The target is the ADP-ribosylation factor GTPase-activating protein AGD12, isoform X2, from Vigna.

Target sequence: MDNFRSISGSREEGKEGFIGNLKVKVIKGTDLAIRDMMTSDPYVIFTLGQQTVQTTVIKSNLNPVWNEELMLSVTRPFGLLNLKVFDYDLFSSDDIMGEADIDLHPLITSAMAYGDPSMFDDMQIGIWMKSQDNALIDDSEVKIVGGKVKQEILIKLQNVESGELELALEWMPLES

Starting minibinder: QREEEEEELKKEWEELPEKLQKLLKEYQKSSKEERKKLEEELDKIVEQIREVLKKLKKERERRQ

Predicted complex (target, then binder):
Amino acid sequence: MDNFRSISGSREEGKEGFIGNLKVKVIKGTDLAIRDMMTSDPYVIFTLGQQTVQTTVIKSNLNPVWNEELMLSVTRPFGLLNLKVFDYDLFSSDDIMGEADIDLHPLITSAMAYGDPSMFDDMQIGIWMKSQDNALIDDSEVKIVGGKVKQEILIKLQNVESGELELALEWMPLES
Amino acid sequence: QREEEEEELKKEWEELPEKLQKLLKEYQKSSKEERKKLEEELDKIVEQIREVLKKLKKERERRQ
């Protein structure tokens, strides 16, 4: 593990162990749970370690289209990217509309093996496989596309009666 | 010879990514007991890929 330490520990302007940035594009939700009368005002919160980012609220829509890009810094050791969907309510606490964990190992391990993706043609470099233990609807491939490492994710929200979420990740390694 | 070394590097480049994907699939199916060993194997493959890429990049730059 000595090589990983020397690679991961050099950035003084970031936190110790910083290895890159994760861009999360929150594309859309489908058939989200009802939390207020016949609809909901959904937004999505992502948590990675102590970082929290979120989308805007889309009012009165169970099939919201966000197409919003969020940025997170990734440090070693990296855990799961957690997401929670909430129903915004002006006068009371927001109700949860489901959750999911995203395993970042397929994306980040594959990306680190390849280093600079701009040196490669489009190709698949990894996969996060659907299983009984995760929220995936289908297998999620990690690809180099246009010189960038990307991964499309379609998930079924957990601990909730309904809802799916479509995301796209892009890995952004440390600058040289 | 250099040409033989470069051909060996290209062969490794063709094989190592496939090995990486296979190990990633095994990791995702693994039990907690198996994960430490598989993480070590993943680290080795990542390092091998990075070394092959460094050597191939150096050879390309030398030819320019």

All structures and binding effects here are computed rather than measured, and may be mistaken.

What does L42A do in the binder's second helix, where the leucine makes no lasting contact with the target? The candidate ranks better and becomes the current lead. A42 grazes the target's T109, and binder E39 now rests against target H105. A smaller side chain may let this helix settle closer.

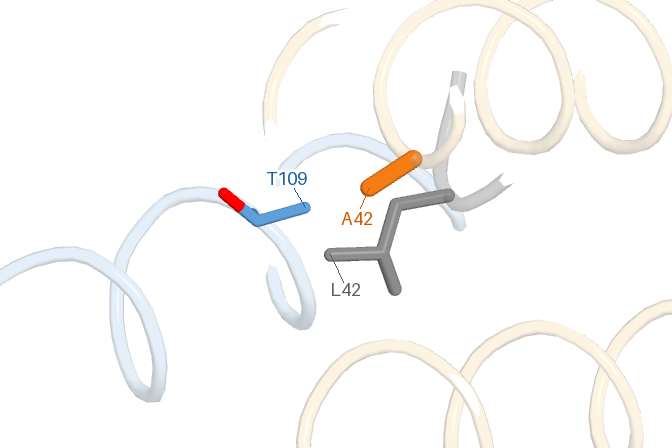
L42A beside target T109, with the old side chain in gray, the new one in orange and target residues in blue. In every panel, a dashed line is a polar contact in that particular model; a bond that most other predictions lack is treated as absent in the text.

How does L20M fare in the first helix, where the leucine just brushes the target's T109 and A113? It ranks far worse, and no reliable binding arrangement emerges. Such light contacts hardly explain this, though leucine's branched shape may help hold the helices together.

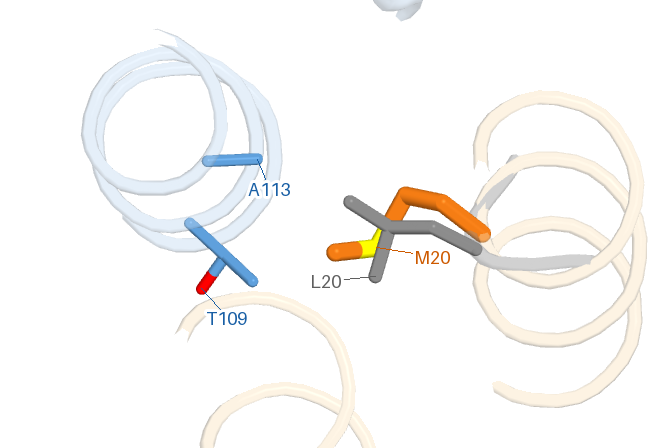
L20M overlaid on the earlier pose, near target T109 and A113.

What about A42R, at the alanine lying lightly against the target's T109? This is predicted to be very harmful, leaving the binder's placement uncertain. With alanine preferred to both leucine and arginine, the site probably favors a small, uncharged residue.

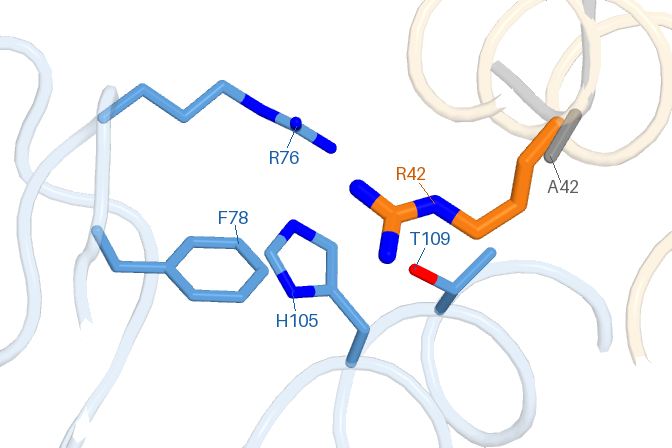
A42R overlaid on the earlier pose, near target R76, F78, H105 and T109.

How does L20F change things for the leucine beside the target's T109 and A113? It underperforms badly in silico, with no dependable model of the complex. Neither a flexible chain nor an aromatic ring stands in for leucine, suggesting that shape matters beyond hydrophobicity.

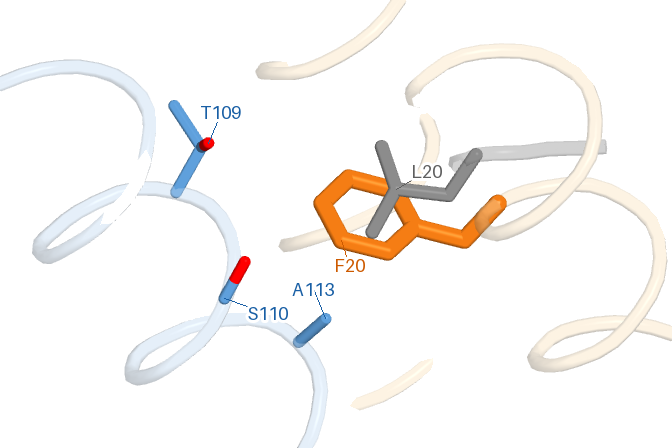
L20F with target T109, S110 and A113.

What happens with Q21W+R50Q? Binder Q21 skims the target's Q124 and I125, while R50 hydrogen-bonds to the backbone of target M112 and lies against A113 and G115. The pair is predicted to destabilize the complex greatly, and docking becomes uncertain. Either tryptophan's bulk or the loss of arginine's reach could be responsible.

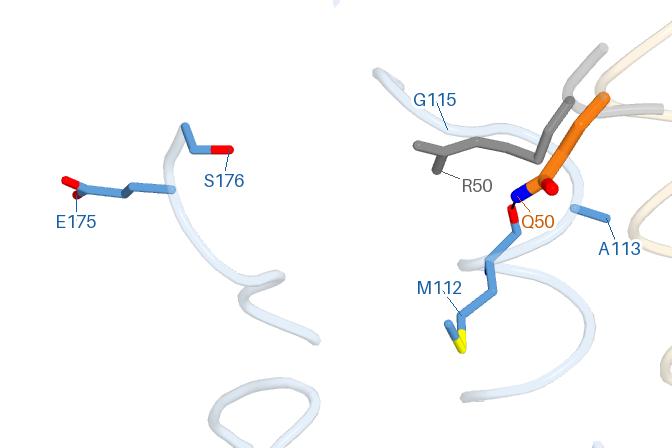
R50Q with target M112, A113, G115, E175 and S176.

And I49A+E61A, in the second helix? Binder I49 leans on the target's A113, whereas E61 has no regular partner on the target. The candidate ranks far worse and finds no convincing position. Lost packing at 49 is the likelier cause, but the replacements are not tested separately.

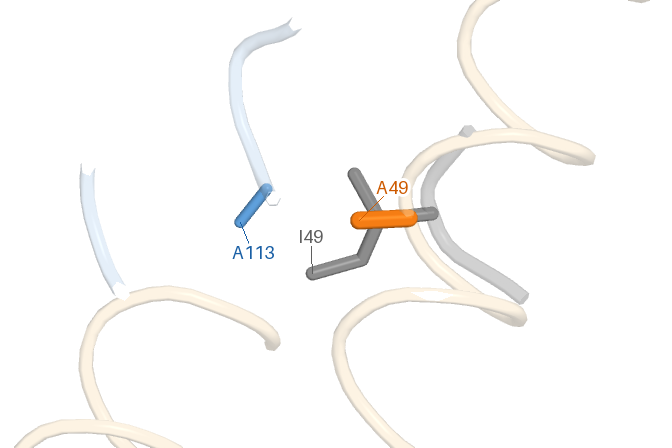
I49A with target A113.

What follows from Q28R? This first-helix glutamine hydrogen-bonds to the backbone of the target's I127 and M129 and nestles against W128 and M129. The replacement is expected to reduce affinity sharply, and the binding mode is unresolved. Glutamine's amide can both donate and accept hydrogen bonds along a strand edge, which the longer, donor-only arginine probably cannot imitate.

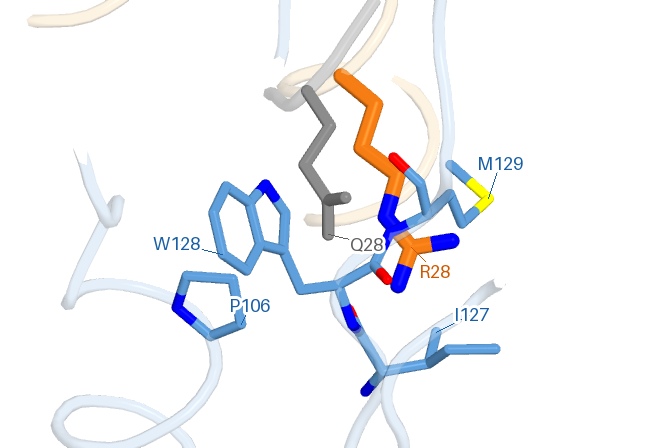
Q28R overlaid on the earlier pose, near target P106, I127, W128 and M129.

Where does Q21A+Y27F leave the design? Binder Q21 only grazes the target's Q124 and I125, but Y27 sits against target D103 and H105 and hydrogen-bonds to both. The pair is predicted to be very harmful, giving no trustworthy complex. Removing the tyrosine hydroxyl is a plausible cause, although Q21A may contribute.

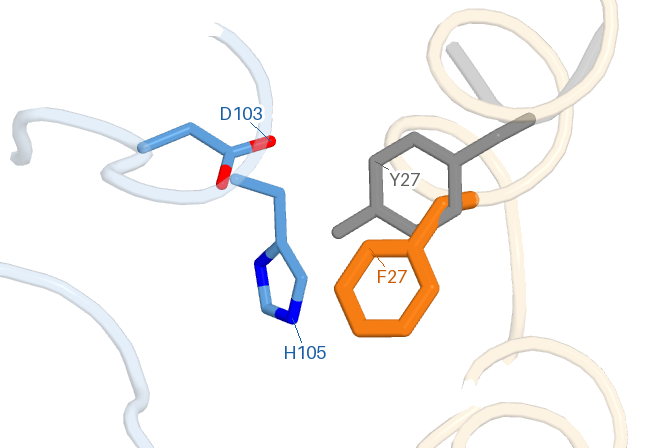
Y27F with target D103 and H105.

What is the effect of R50E, at the arginine that bonds to the target's M112 backbone and touches A113 and G115? It ranks far worse, with no well-defined binding position. Glutamate cannot donate a hydrogen bond to a backbone carbonyl, and target E175 may repel it. Both candidates lacking R50 fare badly, suggesting a need for a long, positive donor.

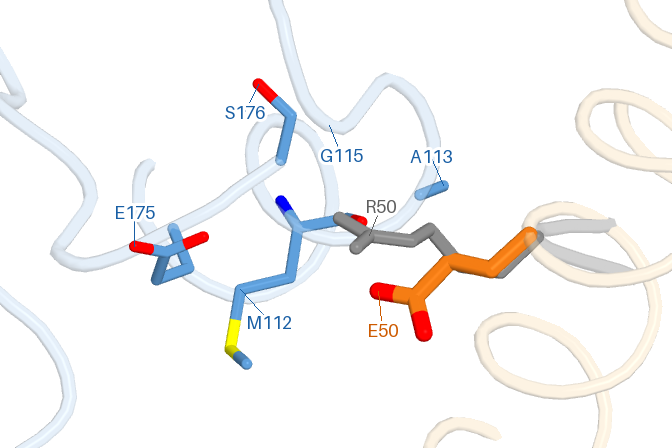
R50E overlaid on the earlier pose, near target M112, A113, G115, E175 and S176.

One helical turn along, what does L53R do to a leucine resting on the target's Y114 and F120? It is expected to enhance affinity and becomes the current lead. R53 hydrogen-bonds to the backbone of target A113, and binder Q21 gains a bond to target S110. Binder W13 and V46 lose their respective contacts with target Y114 and A113. Reaching the exposed backbone at the end of a target helix apparently outweighs the lost packing.

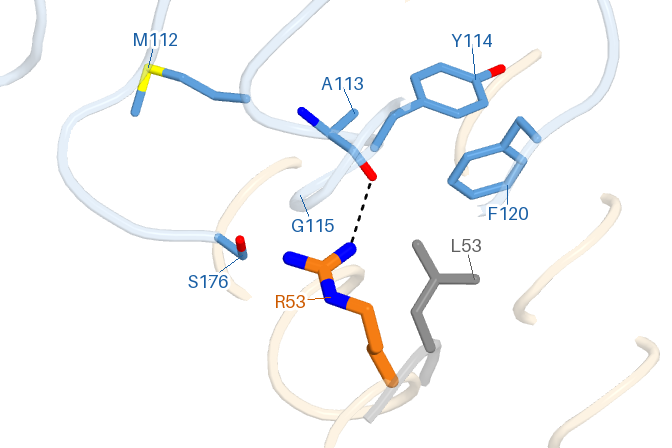
L53R with target M112, A113, Y114, G115, F120 and S176.

How does K25M compare, given that this first-helix lysine lies across the target's I127 and M129? The candidate ranks worse and is set aside. Methionine keeps only the M129 contact, so lysine's length or charge may suit this exposed edge better.

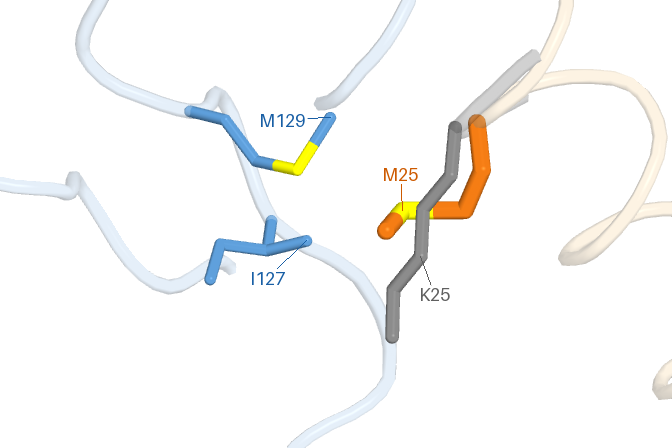
K25M with target I127 and M129.

What comes of L24Y+Y27F? Binder L24 presses on the target's T109, and Y27 bonds to target D103 and H105. The pair is predicted to destabilize the complex severely, and no credible arrangement is found. Tyrosine may crowd position 24. Y27F also appears in another poor candidate, but never alone, so the blame remains unassigned.

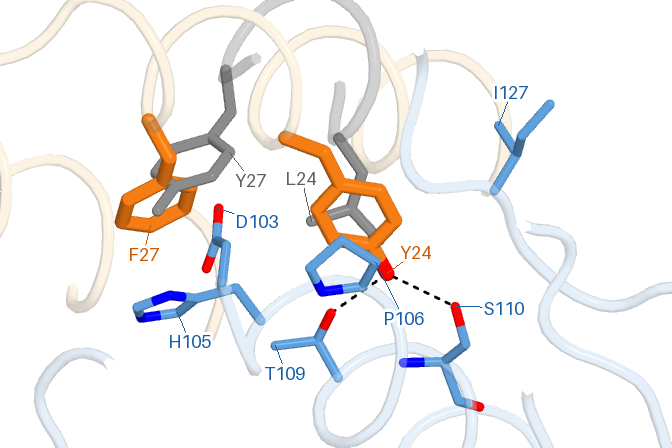
L24Y+Y27F with target D103, H105, P106, T109, S110 and I127.

What of P17L+E39I, one replacement in each helix? Binder P17 just reaches the target's Y114, and E39 rests on target H105. This candidate outperforms the current lead in silico and takes its place. L17 sits firmly against Y114, and I39 keeps the H105 contact. Binder W13 regains Y114, and W13 and R53 bond to the target backbone at A113 and M112 respectively. Meanwhile, binder Q21 loses its bonds to target S110 and I125, and K25 leaves target I127. Removing proline may steady the helix, and both new side chains suit ring surfaces, but neither can be credited alone.

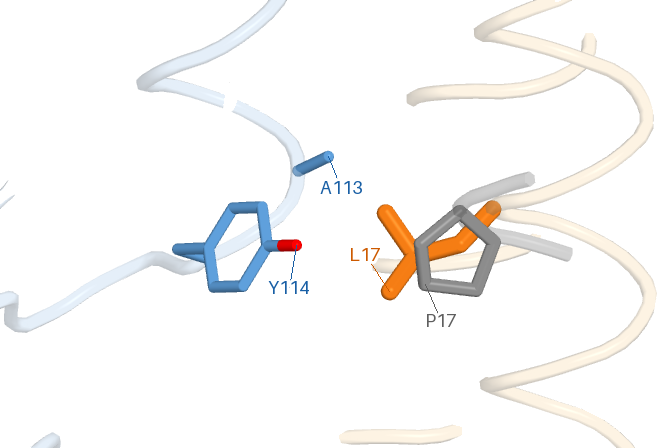
P17L with target A113 and Y114.

What does L17G+D43I bring, when binder L17 lies on the target's Y114 and D43 forms a salt bridge with target R76? It is expected to reduce affinity, so the lead stands. G17 loses the contact, and I43 merely brushes target R76 and M112. Binder Q21 bonds to the target's I125 backbone and L24 meets target S110, apparently too little to offset the lost packing, the lost charge pair or glycine's flexibility.

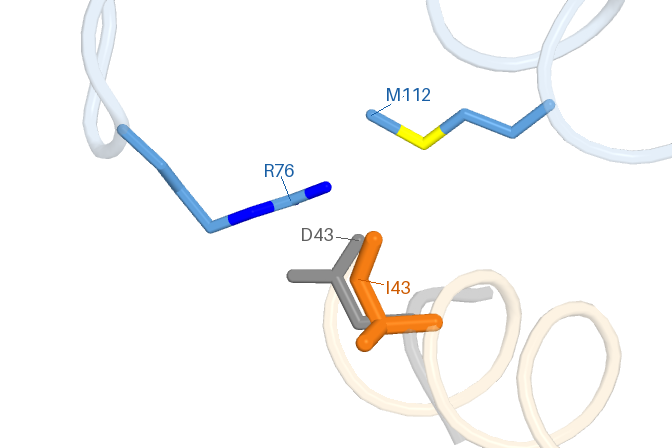
D43I with target R76 and M112.

How does R35K+I49T turn out? Binder R35 makes no persistent target contact, and I49 leans on the target's A113. The pair is predicted to be helpful and becomes the current lead. K35 remains uninvolved, while T49 keeps the contact. Binder L17 now touches target A113, R53 bonds to that residue's backbone, and Q21 bonds to the backbone of target I125. Threonine retains the branching that alanine lacks and may allow a closer fit, though its share of the gain is not isolated.

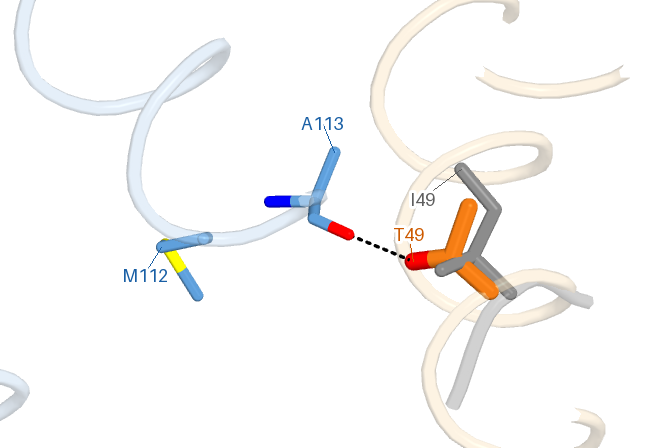
I49T with target M112 and A113.

What about E18D+K44S, at binder positions without steady target contacts? The candidate ranks about the same and is not kept. Neither new residue engages the target, which probably explains the indifference.

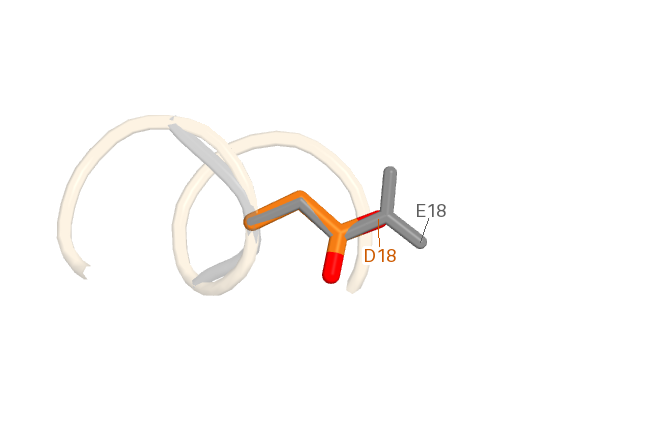
E18D, with no target residue near enough to be drawn.

What happens with Q21M, now that this glutamine hydrogen-bonds to the target's S110 and I125 backbone? It is predicted to be harmless but no better, and the lead is unchanged. Methionine lies along target I125 and G126, apparently trading hydrogen bonds for comparable packing.

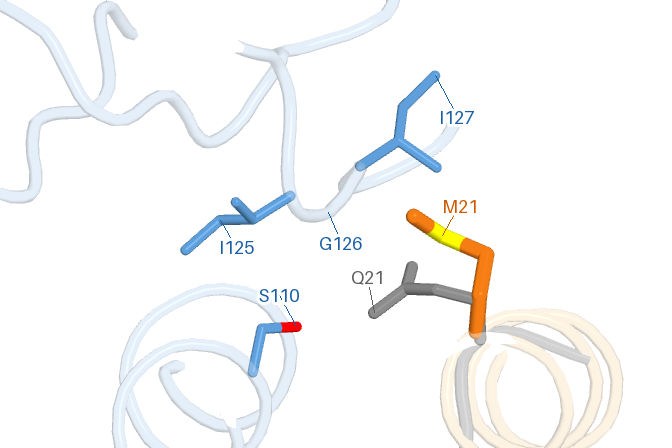
Q21M with target S110, I125, G126 and I127.

And W13F, where the first-helix tryptophan bonds to the target's A113 backbone and covers Y114 and F120? It ranks about level with the current lead, which stays. F13 keeps only F120, while binder V46 gains contact with target A113, perhaps compensating.

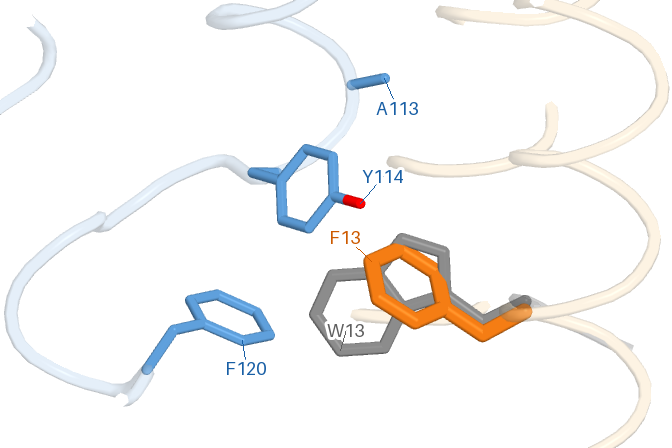
W13F with target A113, Y114 and F120.

The best design overall carries P17L+R35K+E39I+L42A+I49T+L53R. It ranks far better than the start, and its interface is predicted with confidence.

Final sequence: QREEEEEELKKEWEELLEKLQKLLKEYQKSSKEEKKKLIEEADKIVEQTREVRKKLKKERERRQ

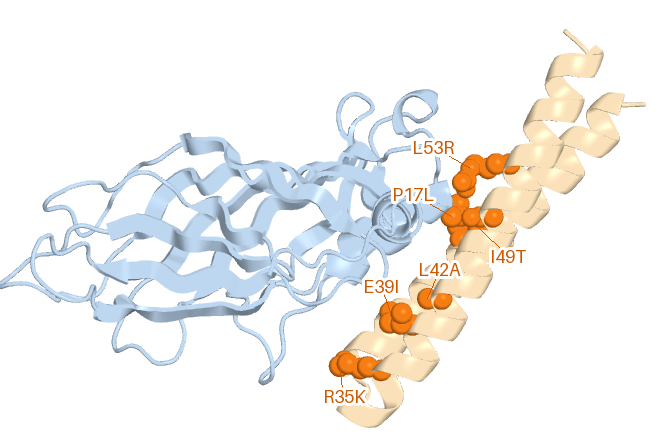
The whole final complex, with the target in pale blue, the binder in pale orange and side chains that differ from the start as orange spheres.

So what does this target want? The predictions favor nonpolar cover along its helix from H105 to Y114, supplied by binder L17, L20, L24, I39 and V46, with a branched residue at 49 and an aromatic at 13 reaching target F120. Binder position 42 does best small.

Around that patch, they favor well-placed hydrogen bonds: binder Q28 to the target's I127 and M129 backbone, probably Y27 to target D103, and arginine at 53 to the A113 backbone. Arginine at 50 also appears worth keeping, although it makes no steady contact in the final model. Lysine suits position 25 beside target M129, while 21 accepts glutamine or methionine.

The predictions argue against methionine or phenylalanine at binder position 20, methionine at 25, arginine at 28 or 42, and glutamate at 50. Less certainly, since these come only in pairs, they discourage removing the Y27 hydroxyl, enlarging L24, shrinking 17 to glycine or 49 to alanine, and giving up D43.